# Nanobody mutations against a Selenomonas DUF1492 protein

The target was a DUF1492 domain-containing protein from Selenomonas, possibly just one domain of it: MATNVSAVISNMPKSPSPNNQKMESIIVRLADTEAEINADIDRLVTLKLEIMNTIWQVEDAKACAVLERRYHSFKSWEEIAAELNVSVRWVHKIHGKALEDVEKFLKKDREMH

The starting binder was a nanobody: QVKLEESGGGLVQAGGSLRLSCAASGRTLSINVGGWFRQTPGKERELVAAIHMKYPRTHYADSVKGRFTISRDNAKSTVYLQMNSLKPEDTAVYYCAAIFEGSSEVYWGPGTQVTVSS

Predicted complex (target, then binder):
Amino acid sequence: MATNVSAVISNMPKSPSPNNQKMESIIVRLADTEAEINADIDRLVTLKLEIMNTIWQVEDAKACAVLERRYHSFKSWEEIAAELNVSVRWVHKIHGKALEDVEKFLKKDREMH
Amino acid sequence: QVKLEESGGGLVQAGGSLRLSCAASGRTLSINVGGWFRQTPGKERELVAAIHMKYPRTHYADSVKGRFTISRDNAKSTVYLQMNSLKPEDTAVYYCAAIFEGSSEVYWGPGTQVTVSS
Repeated sequence: MATNVSAVISNMPKSPSPNNQKMESIIVRLADTEAEINADIDRLVTLKLEIMNTIWQVEDAKACAVLERRYHSFKSWEEIAAELNVSVRWVHKIHGKALEDVEKFLKKDREMH
Repeated sequence: QVKLEESGGGLVQAGGSLRLSCAASGRTLSINVGGWFRQTPGKERELVAAIHMKYPRTHYADSVKGRFTISRDNAKSTVYLQMNSLKPEDTAVYYCAAIFEGSSEVYWGPGTQVTVSS
């Protein structure tokens, strides 16, 4: 169970950014909840859909595109910037804002449960 | 009780097309995210495509981009996978998966076989 979460985190581009550490924390929390519910299904398989579910709650399309490319497609900041035809600085700015939105949705969803 | 049922699998020649359907049944549940996974014997299931049932958001594995299209029909609580330009390496059991509103659980269908002959 824990090894599948480690594999997902290991595939993430490594950066000493506070926002990257924030996303790692979100993934760990999702994986812990899923492990308790779906013990007989491969956690890595189900975790990928859970990450998409979380990312896609972000309404802003640009923010969602950054998160998806970073955390599901495992692209570098430079690749994301090139694909979106923007600066790397812009990508980092939007990434930080997008993670704030994700955290709000996760807090709200947890309070409803 | 929530159930997912796949249909549309079968045998097709390389270069051909198939359309898979995944219908959800359950009186009070709406799908939030739907997806298709596939698995060959001895390998892990891999994500093929995913779709958000409200926002225009889709995701495809690199191996199927440009060939497969995921779509939805919210009125029928159904997710579709249009598979074009099929190759022998697309041969697998295809599984529907869904996360419903108000839940973090992933629900799975029983799977449907797709076989692409050369």

The site was mostly helical. It included the target's hydrophobic Val45, Leu49, Met52 and Trp56, its polar Glu50 and Asn53, and a loop from Val58 to Asp60. Numbering is sequential along each chain, without an antibody scheme.

All structures and effects on binding here are a prediction model's presumably reasonable guesses, not measurements. Each mutant was made from, and compared with, the incumbent, the best nanobody up to that point.

## The helical face and its neighboring loop

The first mutant changed asparagine 32 to tyrosine in CDR1, isoleucine 51 to methionine in CDR2 and valine 106 to glutamate in CDR3. Asn32 had hydrogen-bonded to target Asn53, Ile51 had grazed target Trp56, and Val106 had rested on target Thr46, Leu49 and Glu50. It was a far poorer predicted binder, with no reliable pose. A carboxylate beside target Glu50 may have been repelled.

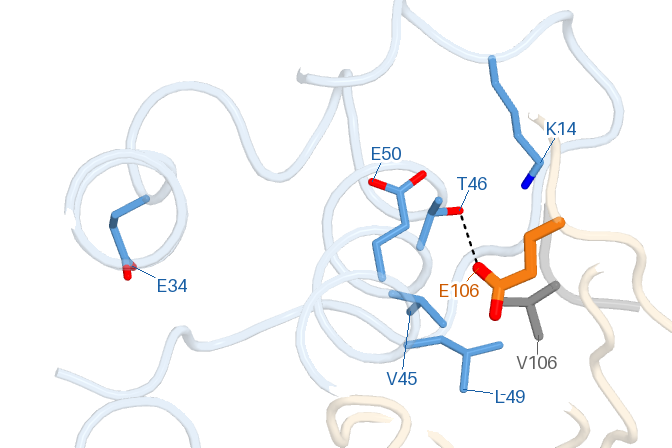
Valine 106 to glutamate near target Thr46, Leu49 and Glu50, with the old side chain gray, the new one orange and target residues blue. These views use one predicted model apiece and draw its polar contacts as dashes; only those that persist from model to model count as bonds in the text.

The next combined valine 33 to histidine in CDR1 with histidine 52 to isoleucine and histidine 59 to tyrosine in CDR2. All had touched target Trp56. Val33 also met the target's Leu49 and Asn53, while His59 met its Met52 and His72 and hydrogen-bonded to its Glu68. Binding was predicted to be much weaker. The placement was uncertain, and crowding around the indole was one possible cause.

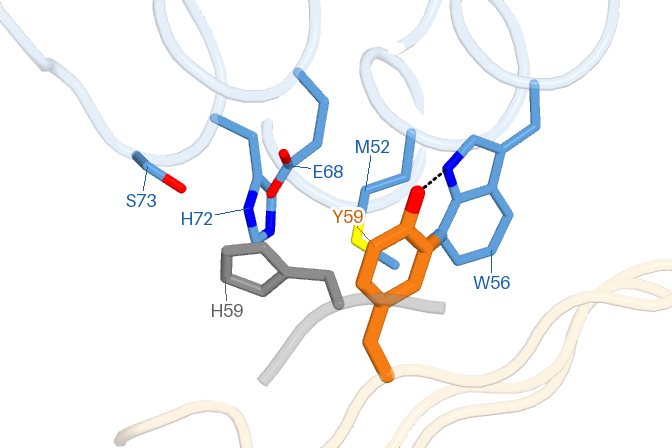
Histidine 59 to tyrosine near target Met52, Trp56, Glu68 and His72.

Threonine 58 to isoleucine altered a CDR2 residue that only brushed target Trp56 and Glu68. The score was essentially unchanged, and the incumbent stayed. Isoleucine remained peripheral, and the loss of a hydrogen bond from binder Arg57 to the target's Trp56 backbone carried no evident cost.

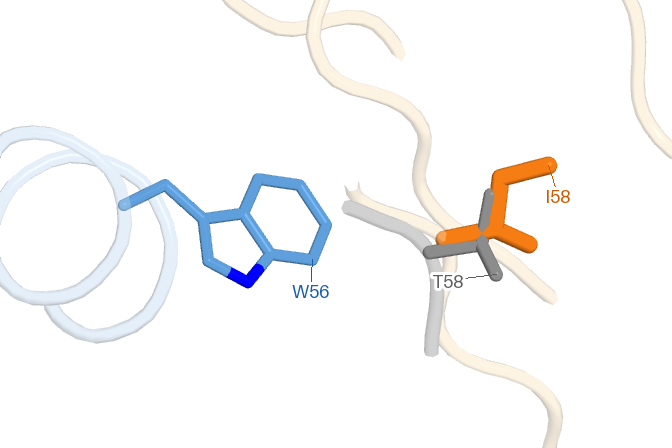
Threonine 58 to isoleucine beside target Trp56.

Valine 33 to methionine and valine 106 to leucine, both at contacts with target Leu49, came with arginine 57 to lysine. Arg57, in CDR2, had lain against target Trp56 and Cys64 and hydrogen-bonded to the target backbone at Trp56, Val58 and Glu59. This mutant was inferior by the score and lacked a dependable pose. Lysine kept the charge but lacked arginine's flat hydrogen-bonding group, which may have mattered.

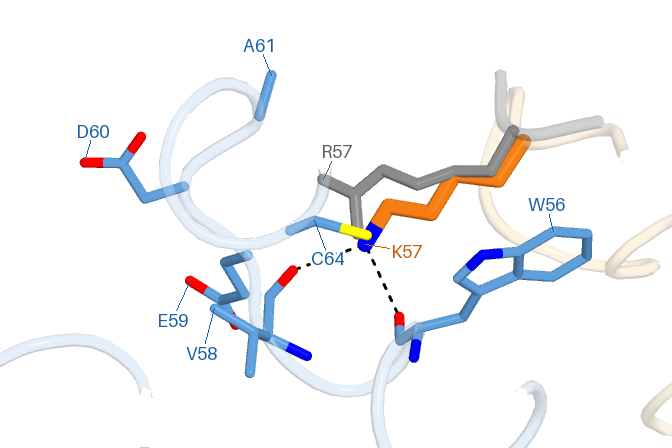
Arginine 57 to lysine near target Trp56, Val58, Glu59 and Cys64.

Another mutant joined asparagine 32 to arginine, histidine 59 to leucine and, in CDR3, glutamate 105 to proline. Asn32 and His59 had hydrogen-bonded to target Asn53 and Glu68 respectively, while Glu105 had no stable partner. It was a better predicted binder and became the incumbent. Arg32 reached target Phe105, Leu59 kept the packing on target Met52, Trp56 and His72, and Pro105 met target Ile37. Added nonpolar contact may have outweighed losing those hydrogen bonds, along with binder Phe37's contact with target Leu49 and binder Tyr55's with target Glu59. No single mutation could be credited.

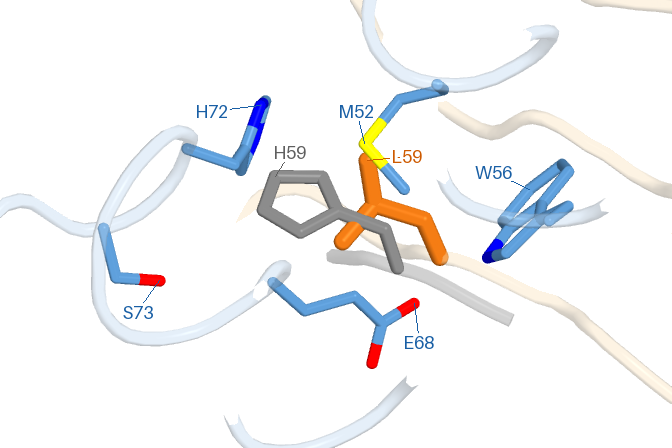
Histidine 59 to leucine near target Met52, Trp56, Glu68 and His72.

## The edges of the site

Arginine 57 to isoleucine was paired with glycine 102 to leucine and proline 105 to aspartate in CDR3. Arg57 had held the target loop, Gly102's backbone had hydrogen-bonded to target His113, and Pro105 had touched target Ile37. The mutant was far inferior by the score, and its docking was unresolved. Isoleucine could not supply side-chain hydrogen bonds, and replacing glycine may have strained CDR3.

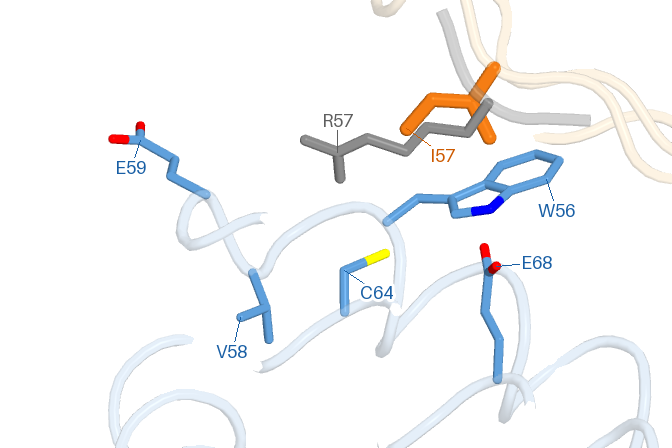
Arginine 57 to isoleucine near target Trp56, Val58, Glu59 and Cys64.

Arginine 32 to proline and tyrosine 55 to valine replaced a contact with target Phe105 and a faint CDR2 contact with target Trp56. The pair was predicted to bind far more weakly. No trustworthy pose emerged, perhaps because proline distorted CDR1.

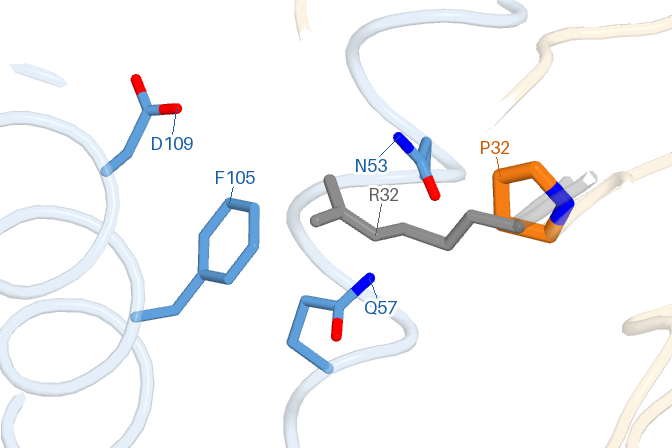
Arginine 32 to proline near target Asn53 and Phe105.

## Around target Trp56

Valine 33 to phenylalanine, tyrosine 55 to arginine and isoleucine 99 to valine came together. Val33 and Ile99, in CDR3, had shared target Leu49 and Asn53, while Tyr55 had skimmed target Trp56. A much poorer predicted binder resulted, with no settled pose. The ring at 33 may have been too large, while the shorter residue at 99 offered less packing.

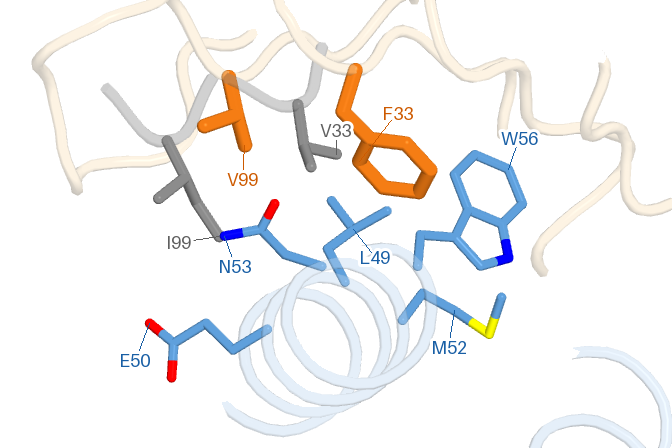
Valine 33 to phenylalanine and isoleucine 99 to valine near target Leu49, Glu50, Asn53 and Trp56.

Histidine 52 to serine was tested alone. In the incumbent, His52 lay on target Trp56 and hydrogen-bonded to target Gln57. The mutant was superior by the score and was carried forward. Serine kept the Trp56 contact without that bond, while binder Phe37 regained target Leu49 and binder Tyr55 regained target Glu59. A smaller side chain probably let the surfaces settle together.

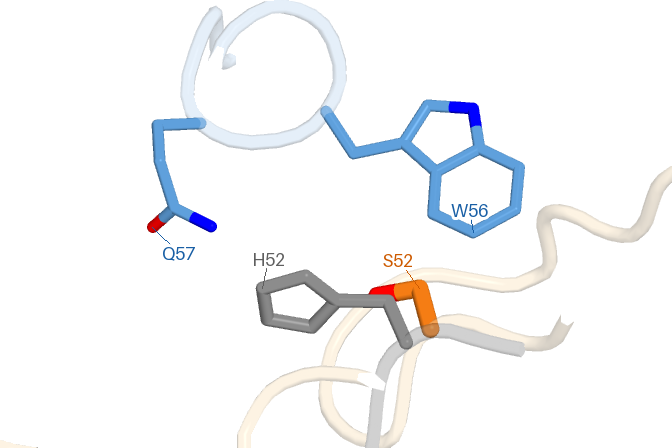
Histidine 52 to serine beside target Trp56 and Gln57.

Valine 33 to tryptophan, arginine 57 to asparagine and leucine 59 to isoleucine each replaced a neighbor of target Trp56. Predicted binding weakened greatly, and the model found no convincing arrangement. Bulk at 33, shorter reach at 57 or altered branching at 59 could each have been responsible.

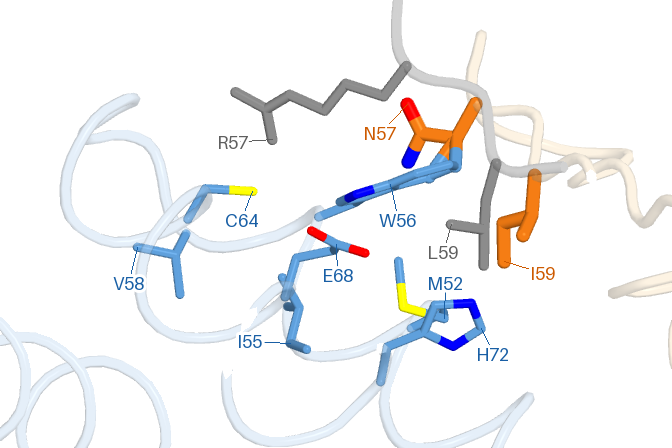
Arginine 57 to asparagine and leucine 59 to isoleucine near target Met52, Trp56, Cys64 and His72.

Tyrosine 55 to aspartate and threonine 58 to lysine accompanied alanine 97 to isoleucine in CDR3. Tyr55 had covered target Trp56 and Glu59, whereas Thr58 and Ala97 had only grazed target Trp56 and Leu49 respectively. This was a far poorer predicted binder. Asp55 had no lasting contact, Lys58 stayed marginal, and Ile97 packed against target Leu49. Binder Phe37 lost that leucine, and binder Gly102 lost its bond to target His113. Ile97 may have displaced Phe37, and an acid probably suited the neighborhood of target Glu59 poorly.

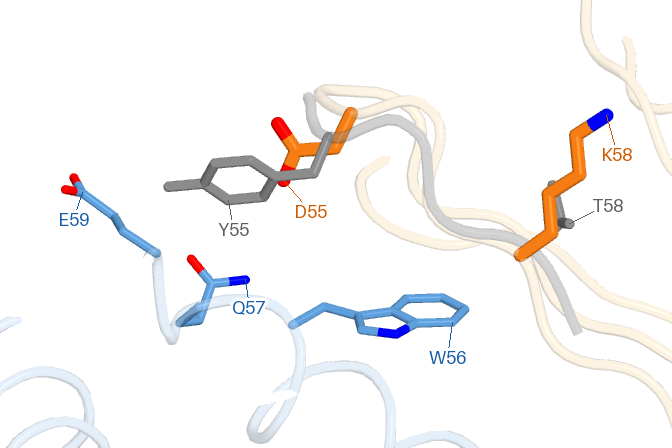
Tyrosine 55 to aspartate and threonine 58 to lysine near target Trp56, Gln57 and Glu59.

Serine 52 to threonine and arginine 57 to tryptophan, both at contacts with target Trp56, were combined with valine 106 to leucine, over target Leu49. The score ranked this mutant far inferior, and its pose was unreliable. Every replacement added bulk, so overpacking was plausible.

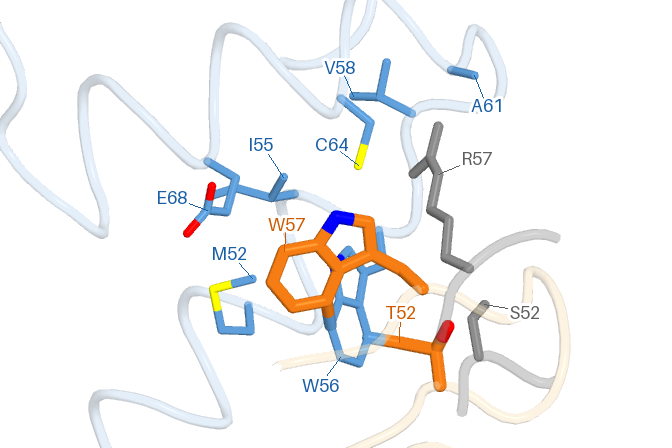
Arginine 57 to tryptophan and serine 52 to threonine near target Trp56, Val58 and Cys64.

## The target loop, Ile37 and the central helix

Arginine 57 to leucine and proline 105 to isoleucine replaced the residues facing the target loop and target Ile37. The mutant was predicted to bind much more weakly and could not be placed with confidence. Leucine presumably left the loop's backbone without a hydrogen-bond partner.

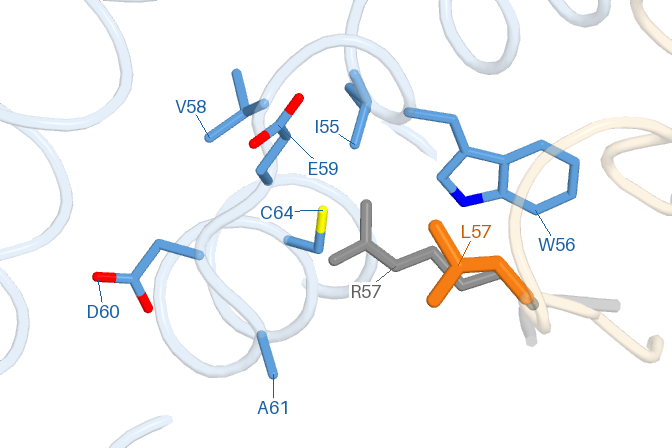
Arginine 57 to leucine near target Trp56, Val58, Glu59 and Cys64.

Serine 52 to threonine and threonine 58 to lysine changed a close and a glancing contact with target Trp56. The result was far inferior by the score, without a credible pose. Lys58 had appeared in a docked mutant before, so threonine's extra methyl at 52 was the likelier, though unproven, cause.

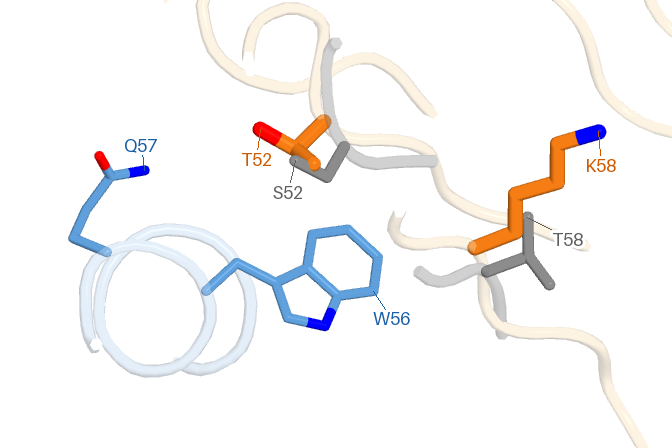
Serine 52 to threonine and threonine 58 to lysine near target Trp56 and Gln57.

Proline 105 to phenylalanine, alone, replaced the contact with target Ile37. Predicted binding was about the same, so proline stayed. The phenyl ring found no steady partner, suggesting that this contact contributed little.

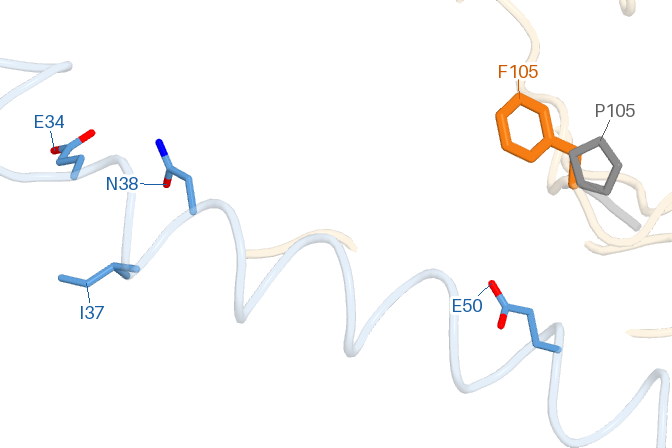
Proline 105 to phenylalanine near target Ile37 and Asn38.

Valine 33 to tyrosine and serine 52 to tyrosine changed small residues that both touched target Trp56. This mutant was a much poorer predicted binder. Its pose was undetermined, probably because the rings lacked room.

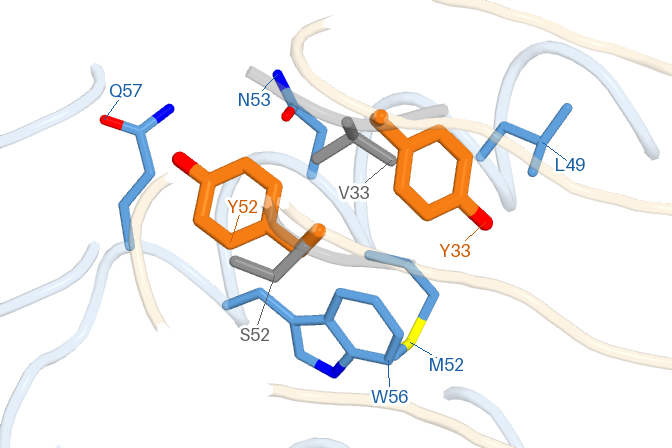
Valine 33 to tyrosine and serine 52 to tyrosine near target Leu49, Asn53 and Trp56.

Valine 33 to serine was combined with arginine 57 to histidine. Val33 had packed against target Leu49, Asn53 and Trp56, and Arg57 had bonded to the target backbone from Trp56 onward. The mutant was predicted to bind more tightly and became the incumbent. Ser33 hydrogen-bonded to target Asn53. His57 kept the backbone bonds to target Val58 and Glu59 and lay against target Trp56, Ala61 and Cys64. Binder Arg32 gained target Asn53 and binder Tyr55 gained target Val58, while binder Val106 lost target Leu49. Compact polar side chains apparently suited both places, though their contributions were not separated.

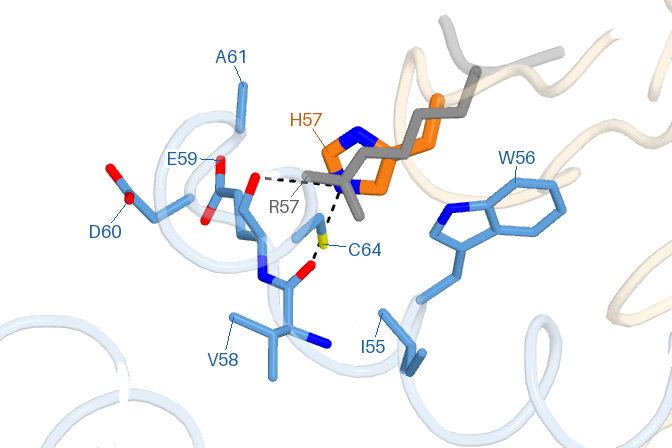
Arginine 57 to histidine near target Trp56, Val58, Glu59, Ala61 and Cys64.

## What the target wants

That mutant was the best overall and a far better predicted binder than the start, with a moderately confident interface. It carried Arg32, Ser33, Ser52, His57, Leu59 and Pro105.

Final sequence: QVKLEESGGGLVQAGGSLRLSCAASGRTLSIRSGGWFRQTPGKERELVAAISMKYPHTLYADSVKGRFTISRDNAKSTVYLQMNSLKPEDTAVYYCAAIFEGSSPVYWGPGTQVTVSS

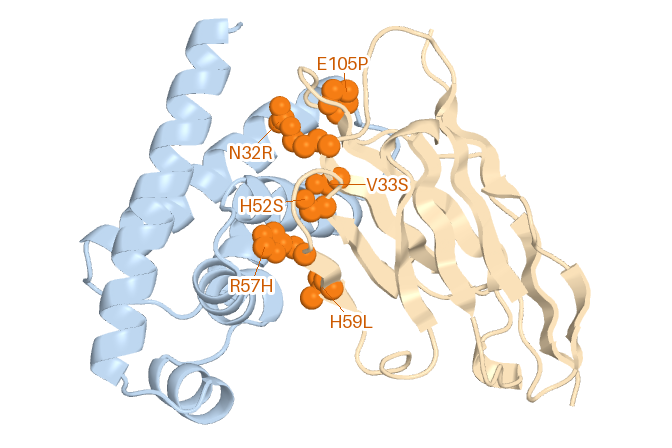
The whole final complex, target pale blue and binder pale orange, with side chains that differ from the start as orange spheres.

The predictions favored surrounding target Trp56 with small binder residues at 50 and 52, a flat hydrogen-bond donor at 57 that also reached the target loop's backbone, and leucine at 59. They favored a small polar residue at 33 facing target Asn53, with Arg32 and Tyr55 alongside. The binder's hydrophobic Phe37, Ile99, Val106 and Trp108 covered the target helix from Val45 to Asn53. Binder positions 58 and 105 each tolerated a hydrophobic replacement.

The predictions argued against bulk at 33, branched or large aromatic residues at 52, purely aliphatic residues at 57, and acids near target Glu50 or Glu59. These warnings came from combined mutations and remain inferences. Only serine 52 showed a predicted gain on its own.